# Shaping a nanobody to Immunity protein 10

A tyrosine in a loop of Immunity protein 10, from Comamonadaceae, sits at the meeting point of a nanobody's first binding loop, CDR1, and its framework. Nearby, the target's strands present aromatic, sulfur-containing and polar side chains.

The target, possibly one domain of the protein: MRTQPNLTTRVLHAQCSASAYDACYEMAFVYCQDPAQRYCFSLTRYPERDEMELMVSDQVLTQVNDLDLSLDGSVLTARLDAGVADQLDGTGQYVIHLEASDEELQQLVLALEKIFEGKQGFKQVL

The starting nanobody: EVQLVESGGGLVQAGGSLRLSCVASGITRPFRFMAWYRQPPGNERDWVATIFGSSTFYADSVKGRFTVSRDNAKNTLYLQMNSLEPEDTATYYCWDGSRNIWGQGTLVTVSS

Computed backbone of the complex, before any changes:
């Protein structure tokens, strides 16, 4: 009988920066950092690429085609497939409490909409 | 093939300033994700500052005193360190977060 992947949830308290288009690097990104835990959660997407880059911890990354990600108020929740989690540090779910103003949350949504363009994984809970 | 070389460390009196540089060789595109770490004598490597895209982040212990910046034309990451304290004594490393490559470090000693 196959064990359920990763029952462990990592809770982060993070400052976040996001851009739907960083002209210097020609990318859309979301970068969240919890310095108390020395841990990051980041998504990057380049124009004309189908996959997004998921990076966690301080230096572990992989490419994914889609990701289960929801934003509820200022809480960002990500659920990773077991295969993706195994390629990283083994964490299967993230709950990220964002330290962000309303304007910063608006920029985050614009960035996520760009990153998930053509994908089904991002949902905003209204 | 990609290599990072730090420089600018040395001995400085408390209250003084230093500017560290990290020069990259063997790259074809500008750095987007870089950081400075430091390792105090006999201690673990601690995060100091991060630059990701246009955004900068700082450890609480250095906020307001240190500034990270980048010159993409020179493939160089900088750390401006002001109001130095003896607790800032460490070997400082630059790190390329996109490639997981470390420099060899530059020693900063702050005397009282």
């Amino acid at each position: 009988m196959r064990t359920q992947p990763n029952l462990t949830t990592r809770v982060l308290h993070a400052q976040c920066s996001a851009s739907a288009y960083d002209a210097c690097y020609e990318m859309a990104f979301v970068y969240c950092q919890d310095p108390a835990q020395r841990y990051c959660f980041s998504l990057t997407r380049y124009p004309e690429r189908d996959e997004m880059e998921l990076m966690v911890s301080d230096q572990v990354l992989t490419q994914v085609n889609d990701l289960d990600l929801s934003l509820d108020g200022s809480v960002l929740t990500a659920r990773l497939d077991a295969g993706v989690a195994d390629q990283l540090d083994g964490t299967g779910q993230y709950v990220i409490h964002l330290e962000a103003s309303d304007e910063e949350l608006q920029q985050l949504v614009l960035a996520l909409e760009k990153i998930f363009e053509g994908k089904q994984g991002f949902k905003q809970v209204l | 093939e990609v290599q990072l070389v730090e420089s600018g460390g040395g001995l400085v009196q408390a209250g003084g300033s230093l500017r560290l540089s990290c020069v990259a060789s063997g790259i074809t595109r500008p750095f987007r994700f870089m950081a400075w770490y430091r390792q105090p004598p006999g201690n673990e490597r601690d995060w100091v500052a991060t630059i990701f895209g246009s955004s900068t982040f700082y450890a609480d212990s250095v906020k307001g005193r240190f500034t990270v910046s980048r010159d993409n034309a020179k493939n160089t990451l900088y750390l401006q360190m002001n109001s130095l304290e003896p607790e800032d004594t460490a070997t400082y490393y630059c790190w390329d977060g996109s490639r997981n490559i470390w420099g060899q470090g530059t020693l900063v000693t702050v005397s009282s």

Every structure and outcome here is a computer prediction, not a measurement. Each candidate is compared with the baseline, the best design so far. Substitutions are always in the binder, whose numbering is sequential rather than an antibody scheme.

## Where CDR1 and CDR2 meet the target

The binder's F52 rests on the target's F29 and Y31, while its G53 grazes the target's D22, Y25 and M27. What follows from F to S at position 52 and G to S at position 53? Predicted binding is weaker, with no reliable placement on the target. Serine cannot replace a ring's broad contact, though either substitution could be responsible.

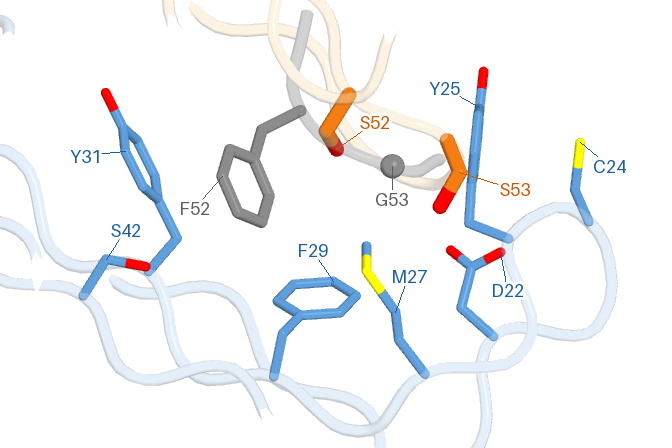
F to S at 52 and G to S at 53, overlaid on the earlier pose near target F29, Y31 and D22, with old side chains gray, new ones orange and target residues blue. Dashes in these pictures mark polar contacts in a single prediction; the discussion ignores those that don't recur across predictions.

The binder's R32 lies against the target's Y25 and M27, hydrogen-bonds to T44 and Y46, and forms a salt bridge with E53. Binder S55 hydrogen-bonds to target S17. How does R to P at position 32 fare with S to A at position 55? The candidate has weaker predicted binding and an uncertain pose. Neither new side chain can hydrogen-bond, a plausible cost at both sites.

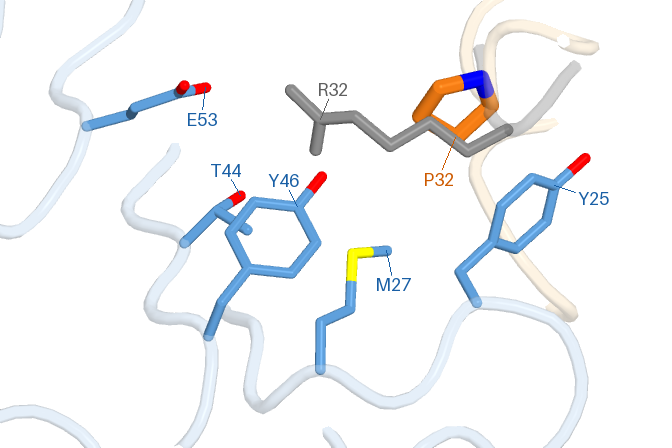
R to P at 32, with target Y25, T44, Y46 and E53.

What if R to P at position 32 comes instead with S to N at position 54, where serine hydrogen-bonds to the target's D22? Predicted binding is again weaker, and the pose is unresolved. Asparagine can still donate hydrogen bonds, so the missing arginine is a natural suspect, although the pair cannot establish that.

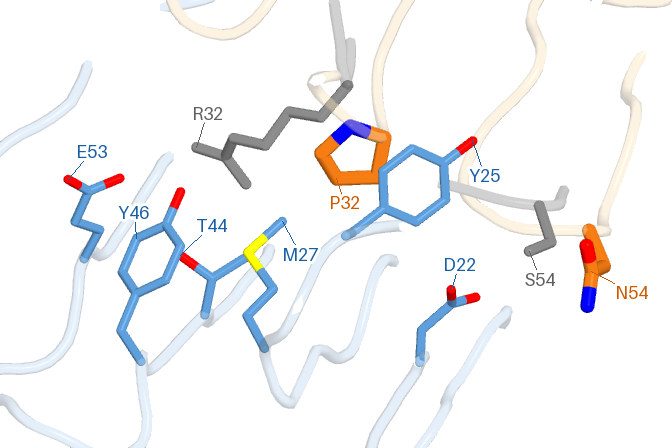
R to P at 32 and S to N at 54, near target D22, Y46 and E53.

How about F to Y at position 52, on the target's F29 and Y31, with S to R at position 54, beside its D22? Binding is predicted to be weaker, and no dependable pose emerges. Arginine complements aspartate in charge, but may be too long for a contact that serine makes at close range.

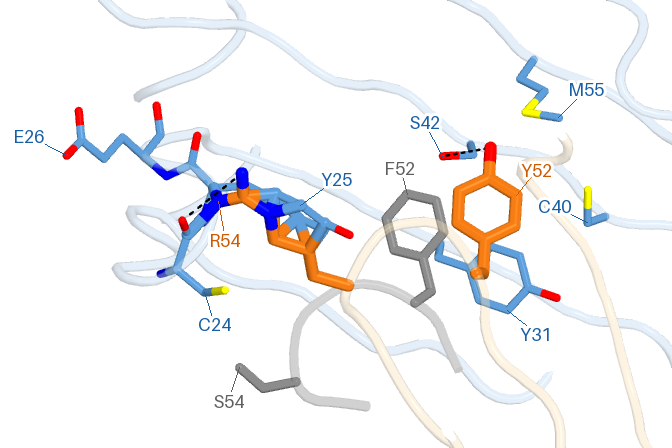
F to Y at 52 and S to R at 54, with target C24, Y25, E26 and Y31.

What does S to L at position 55 do alone, where serine bonds to the target's S17? It makes predicted binding weaker and leaves the placement in doubt. Leucine adds bulk and removes the hydroxyl, suggesting that this spot suits a small polar residue.

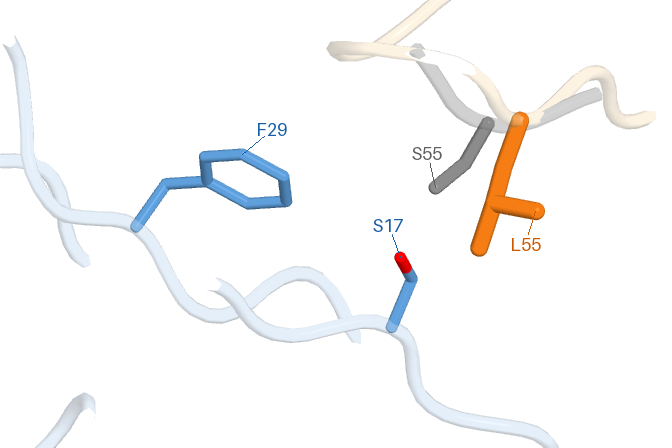
S to L at 55, beside target S17 and F29.

## The aromatic face of the strands

The binder's F33 sits against the target's Y31 and M55. What comes of F to W at position 33? Predicted binding is about the same, so the baseline stays. Tryptophan keeps those contacts, hydrogen-bonds to Y31 and reaches the target's C40, D58 and Q59. Binder T50 also engages target Y31 and Q33, and binder F57 meets target C16. There seems to be room for a larger ring, but the extra contacts bring no clear gain.

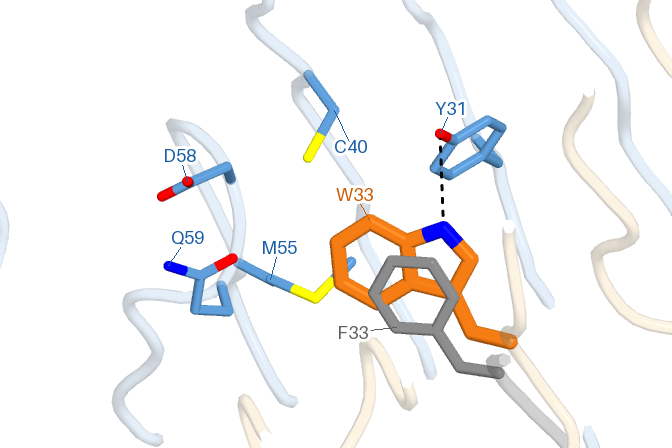
F to W at 33, among target Y31, C40, M55, D58 and Q59.

What is the effect of P in place of F at position 52, against the target's F29 and Y31? The prediction is weaker binding, without a trustworthy pose. Proline removes the aromatic surface and restricts the backbone, and either could disturb CDR2.

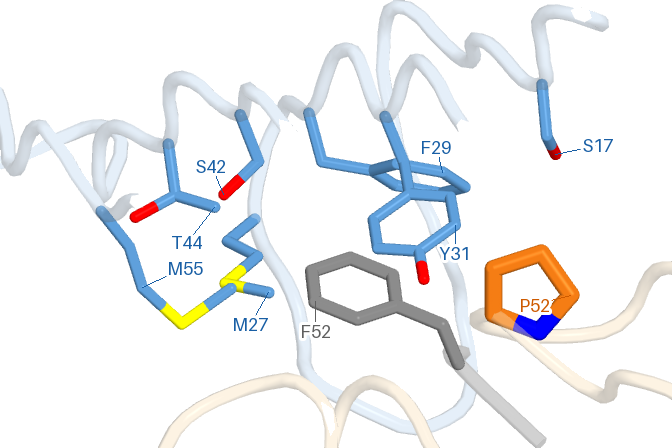
F to P at 52, facing target M27, F29 and Y31.

Consider F to W at position 52, over those same target rings, with S to W at position 55, next to target S17. How do they fare? Predicted binding comes out weaker, with no convincing arrangement of the complex. Two bulky side chains so close together may crowd the interface.

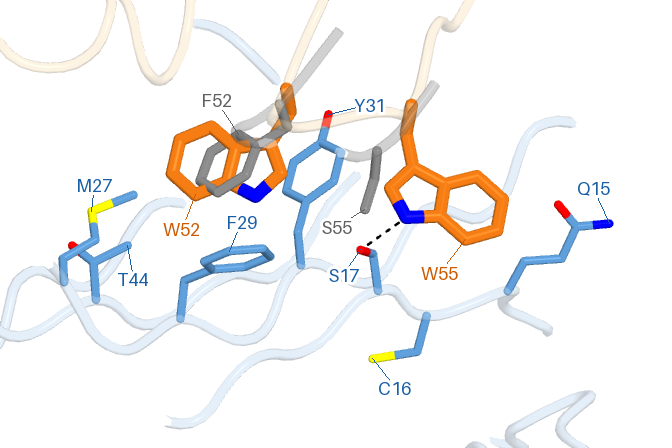
F to W at 52 and S to W at 55, near target S17, F29 and Y31.

The binder's F57 leans on the target's Y31 and Q33. What happens with F to Y at position 57? Predicted binding is weaker, and the binder finds no settled position. Only a hydroxyl is added, so it may lack room or a hydrogen-bonding partner.

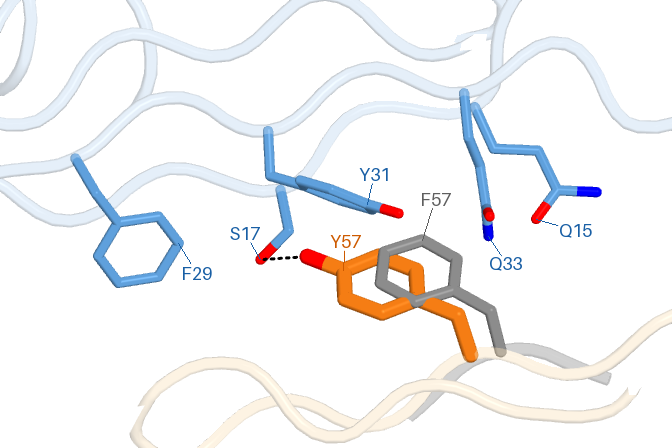
F to Y at 57, with target Q15, S17, Y31 and Q33.

## Polar contacts around the aromatic face

Suppose R to P at position 32, opposite the target's E53, accompanies G to R at position 53, which skims its D22, Y25 and M27. What results? The model gives weaker predicted binding and no clear pose. An arginine on another loop probably cannot reproduce the original geometry, and it may not fit where glycine sat.

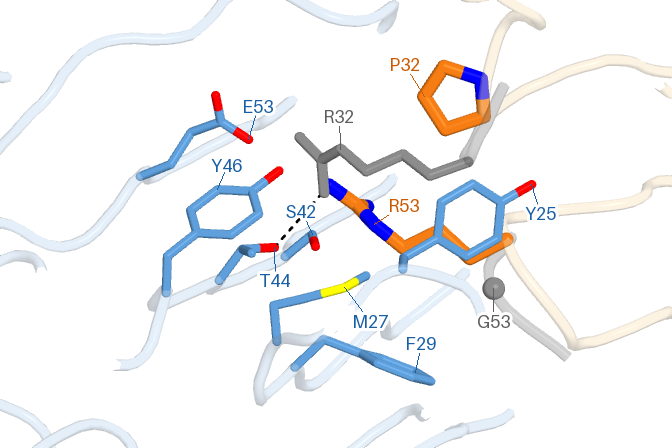
G to R at 53 and R to P at 32, near target Y25, M27, T44 and E53.

How does R to M at position 32 do alone, given arginine's packing on the target's Y25 and M27 and its bonds to T44, Y46 and E53? Predicted binding is weaker here too, and the pose is doubtful. Methionine keeps a long, flexible chain but lacks the charged tip, which points to that tip as important.

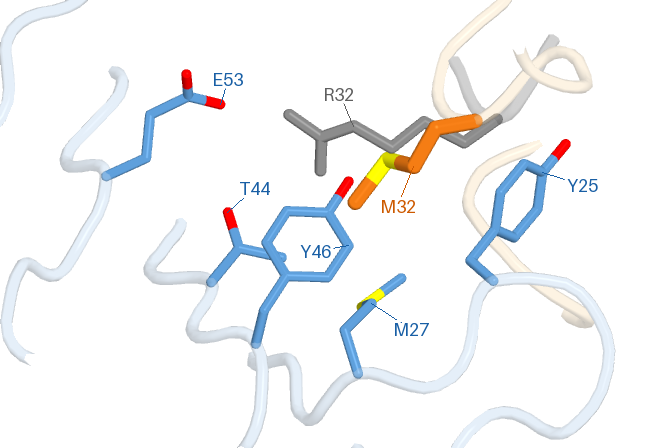
R to M at 32, with target Y25, M27, T44, Y46 and E53.

In CDR3, the binder's W95 touches and hydrogen-bonds to the target's Q59. What about W to T at position 95, with F to Y at position 57, on the target's Y31 and Q33? The pair gives weaker predicted binding and cannot be placed reliably. The tyrosine is already unfavorable alone, so threonine's effect remains unknown.

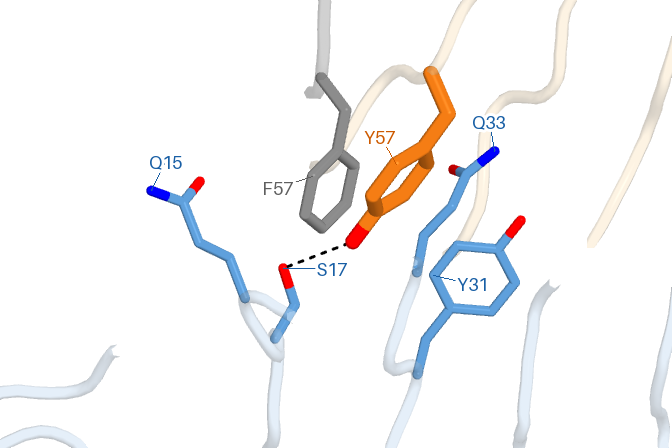
F to Y at 57, beside target Y31 and Q33.

What happens with S to H at position 54, the partner of target D22, and F to N at position 57, the neighbor of target Y31 and Q33? Binding is predicted to be weaker, with the orientation unresolved. Asparagine gives up ring packing and histidine alters a short polar contact, so either may contribute.

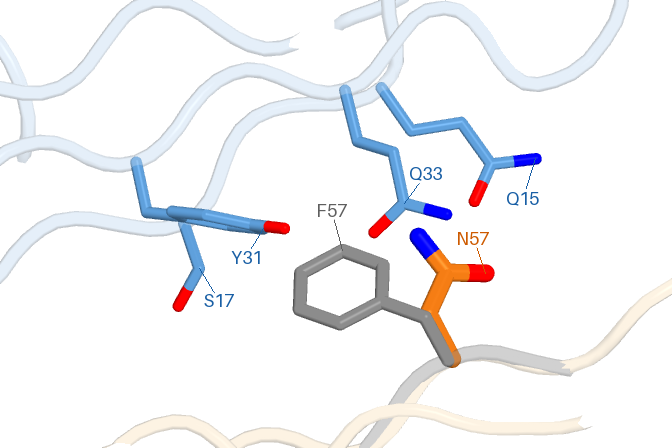
F to N at 57, overlaid on the earlier pose near target Y31 and Q33.

## CDR3 and the flanks of the site

The binder's S98 only brushes the target's L61. What does S to F at position 98 bring, together with F to Y at position 52, on the target's F29 and Y31? Predicted binding is essentially unchanged, and neither substitution is kept. Binder F98 settles against target M55 and L61, while binder Y52 retains its ring contacts and hydrogen-bonds to target T44. Binder T50 gains a bond to target Q33, but binder R32 loses its bond to T44, as does binder W95 to Q59. Gains and losses may cancel.

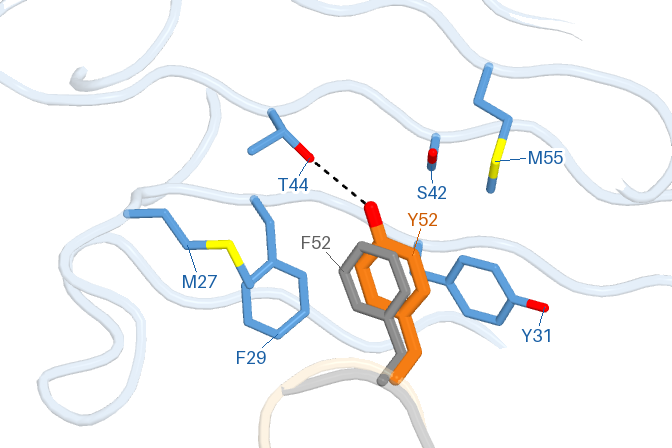
F to Y at 52, with target F29, Y31 and T44.

The binder's P30 rests on the target's Y25. How does P to L at position 30 fare with S to Y at position 98, at the edge of target L61? Predicted binding is much stronger, and this candidate becomes the baseline.

Binder L30 takes over from binder F31 in making a backbone hydrogen bond to target Y25, and binder Y98 lies against target L61. Binder R29 now meets the target's Y25 and bonds to its C24 backbone. Binder F52 gains target M27, while binder W95 loses its bond to target Q59. Removing proline may let CDR1 settle more favorably while tyrosine covers a hydrophobic patch, but the credit cannot be divided between them.

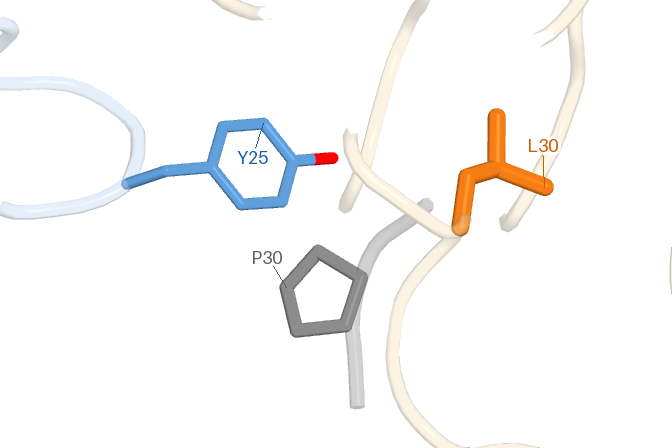
P to L at 30 beside target Y25, with the old binder overlaid on the new pose.

The binder's G97 makes glancing contact with the target's M55, D58 and Q59. What does G to A at position 97 do? Predicted binding is stronger, so the alanine joins the baseline. Its contacts remain just as slight and do not explain the gain. Alanine may steady CDR3 by limiting backbone flexibility.

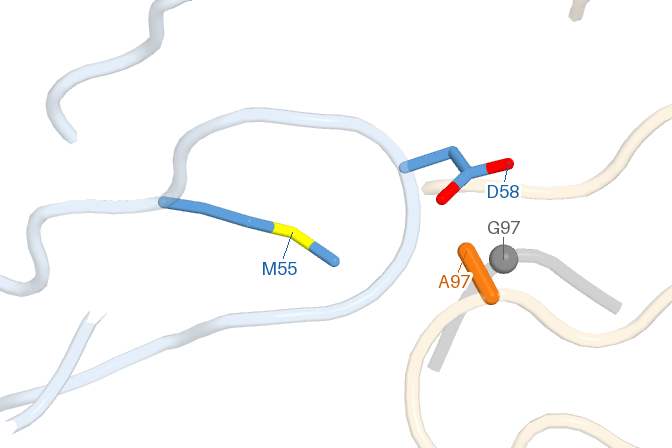
G to A at 97, near target M55 and D58.

## Around the target's Y25, M27 and Q59

The binder's R29 now lies on the target's Y25, and its R32 still reaches the target's T44, Y46 and E53. What follows from R to I at position 29 with R to P at position 32? Predicted binding is far weaker, and no credible pose is found. Losing the polar network at position 32 could explain this, leaving isoleucine's role unclear.

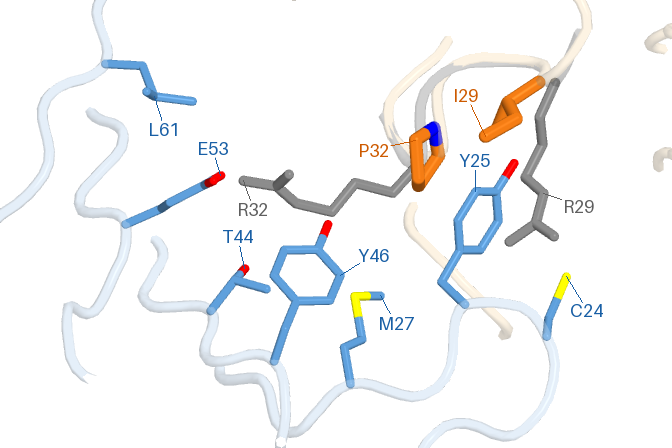
R to I at 29 and R to P at 32, overlaid on the earlier pose near target Y25, Y46 and E53.

In this baseline, binder F52 contacts the target's M27, F29, Y31 and S42. How does F to W at position 52 fare alone? The result is much weaker predicted binding. Tryptophan keeps F29, Y31 and S42 but trades M27 for M55. That modest shift hardly explains so large a drop, though the bigger ring may strain the fit.

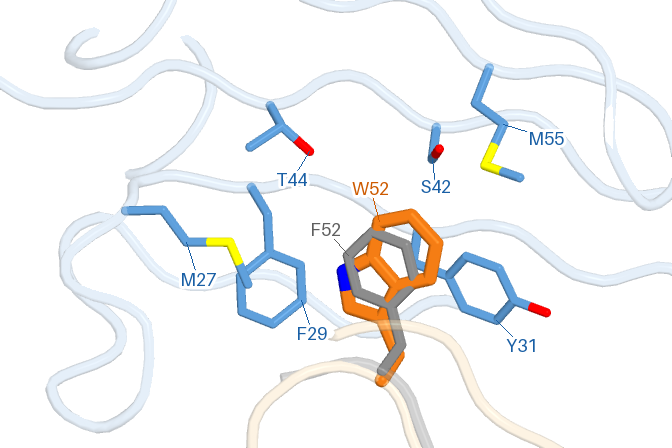
F to W at 52, among target M27, F29, Y31, S42 and M55.

The binder's N100 touches and hydrogen-bonds to the target's Q59. What about N to K at position 100 with R to P at position 32, the partner of target T44, Y46 and E53? Predicted binding is far weaker. Proline still contacts target Y25 and M27 but makes none of arginine's polar bonds, and lysine scarcely reaches Q59. Binder W95 shifts from target D58 to Q59, binder F33 loses target C40, and binder W47 loses target P35. The lost bonds probably loosen the wider interface, though the two substitutions cannot be separated.

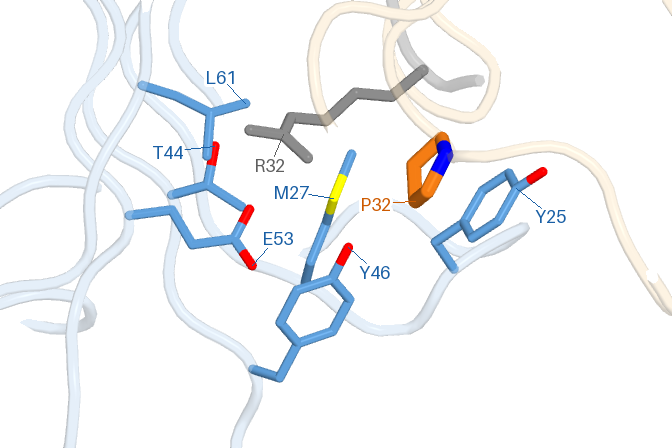
R to P at 32, with target Y25, M27, T44, Y46 and E53.

## The whole interface

The best design carries P to L at position 30, G to A at position 97 and S to Y at position 98. Its predicted binding is much stronger than the starting nanobody's, and its modelled interface is moderately confident.

Its sequence: EVQLVESGGGLVQAGGSLRLSCVASGITRLFRFMAWYRQPPGNERDWVATIFGSSTFYADSVKGRFTVSRDNAKNTLYLQMNSLEPEDTATYYCWDAYRNIWGQGTLVTVSS

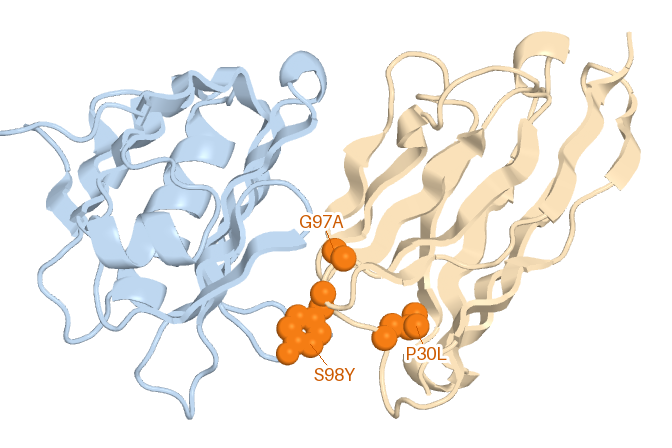
The final complex, with the target pale blue, the binder pale orange and side chains that differ from the start as orange spheres.

The predictions favor arginine at binder position 32, reaching the target's T44, Y46 and E53, and an aromatic group at positions 33, 52 and 57 around the target's Y31. Phenylalanine suits all three. Tryptophan is tolerated at 33, as is tyrosine at 52 in one pairing. Serines at 54 and 55 supply short hydrogen bonds to the target's D22 and S17.

At the flanks, the predictions favor leucine at 30 together with tyrosine at 98, and alanine at 97. In the final model, binder R29, L30, R70 and N72 gather around the target's Y25. Binder W47 meets target Q33 and P35, and binder W95 and N100 meet target D58 and Q59, though none of these binder contacts is individually tested apart from other changes.

The clearest things to avoid, by these predictions, are removing the charged tip at 32, placing proline or tryptophan at 52, putting a bulky hydrophobic residue at 55 and adding a hydroxyl to the ring at 57.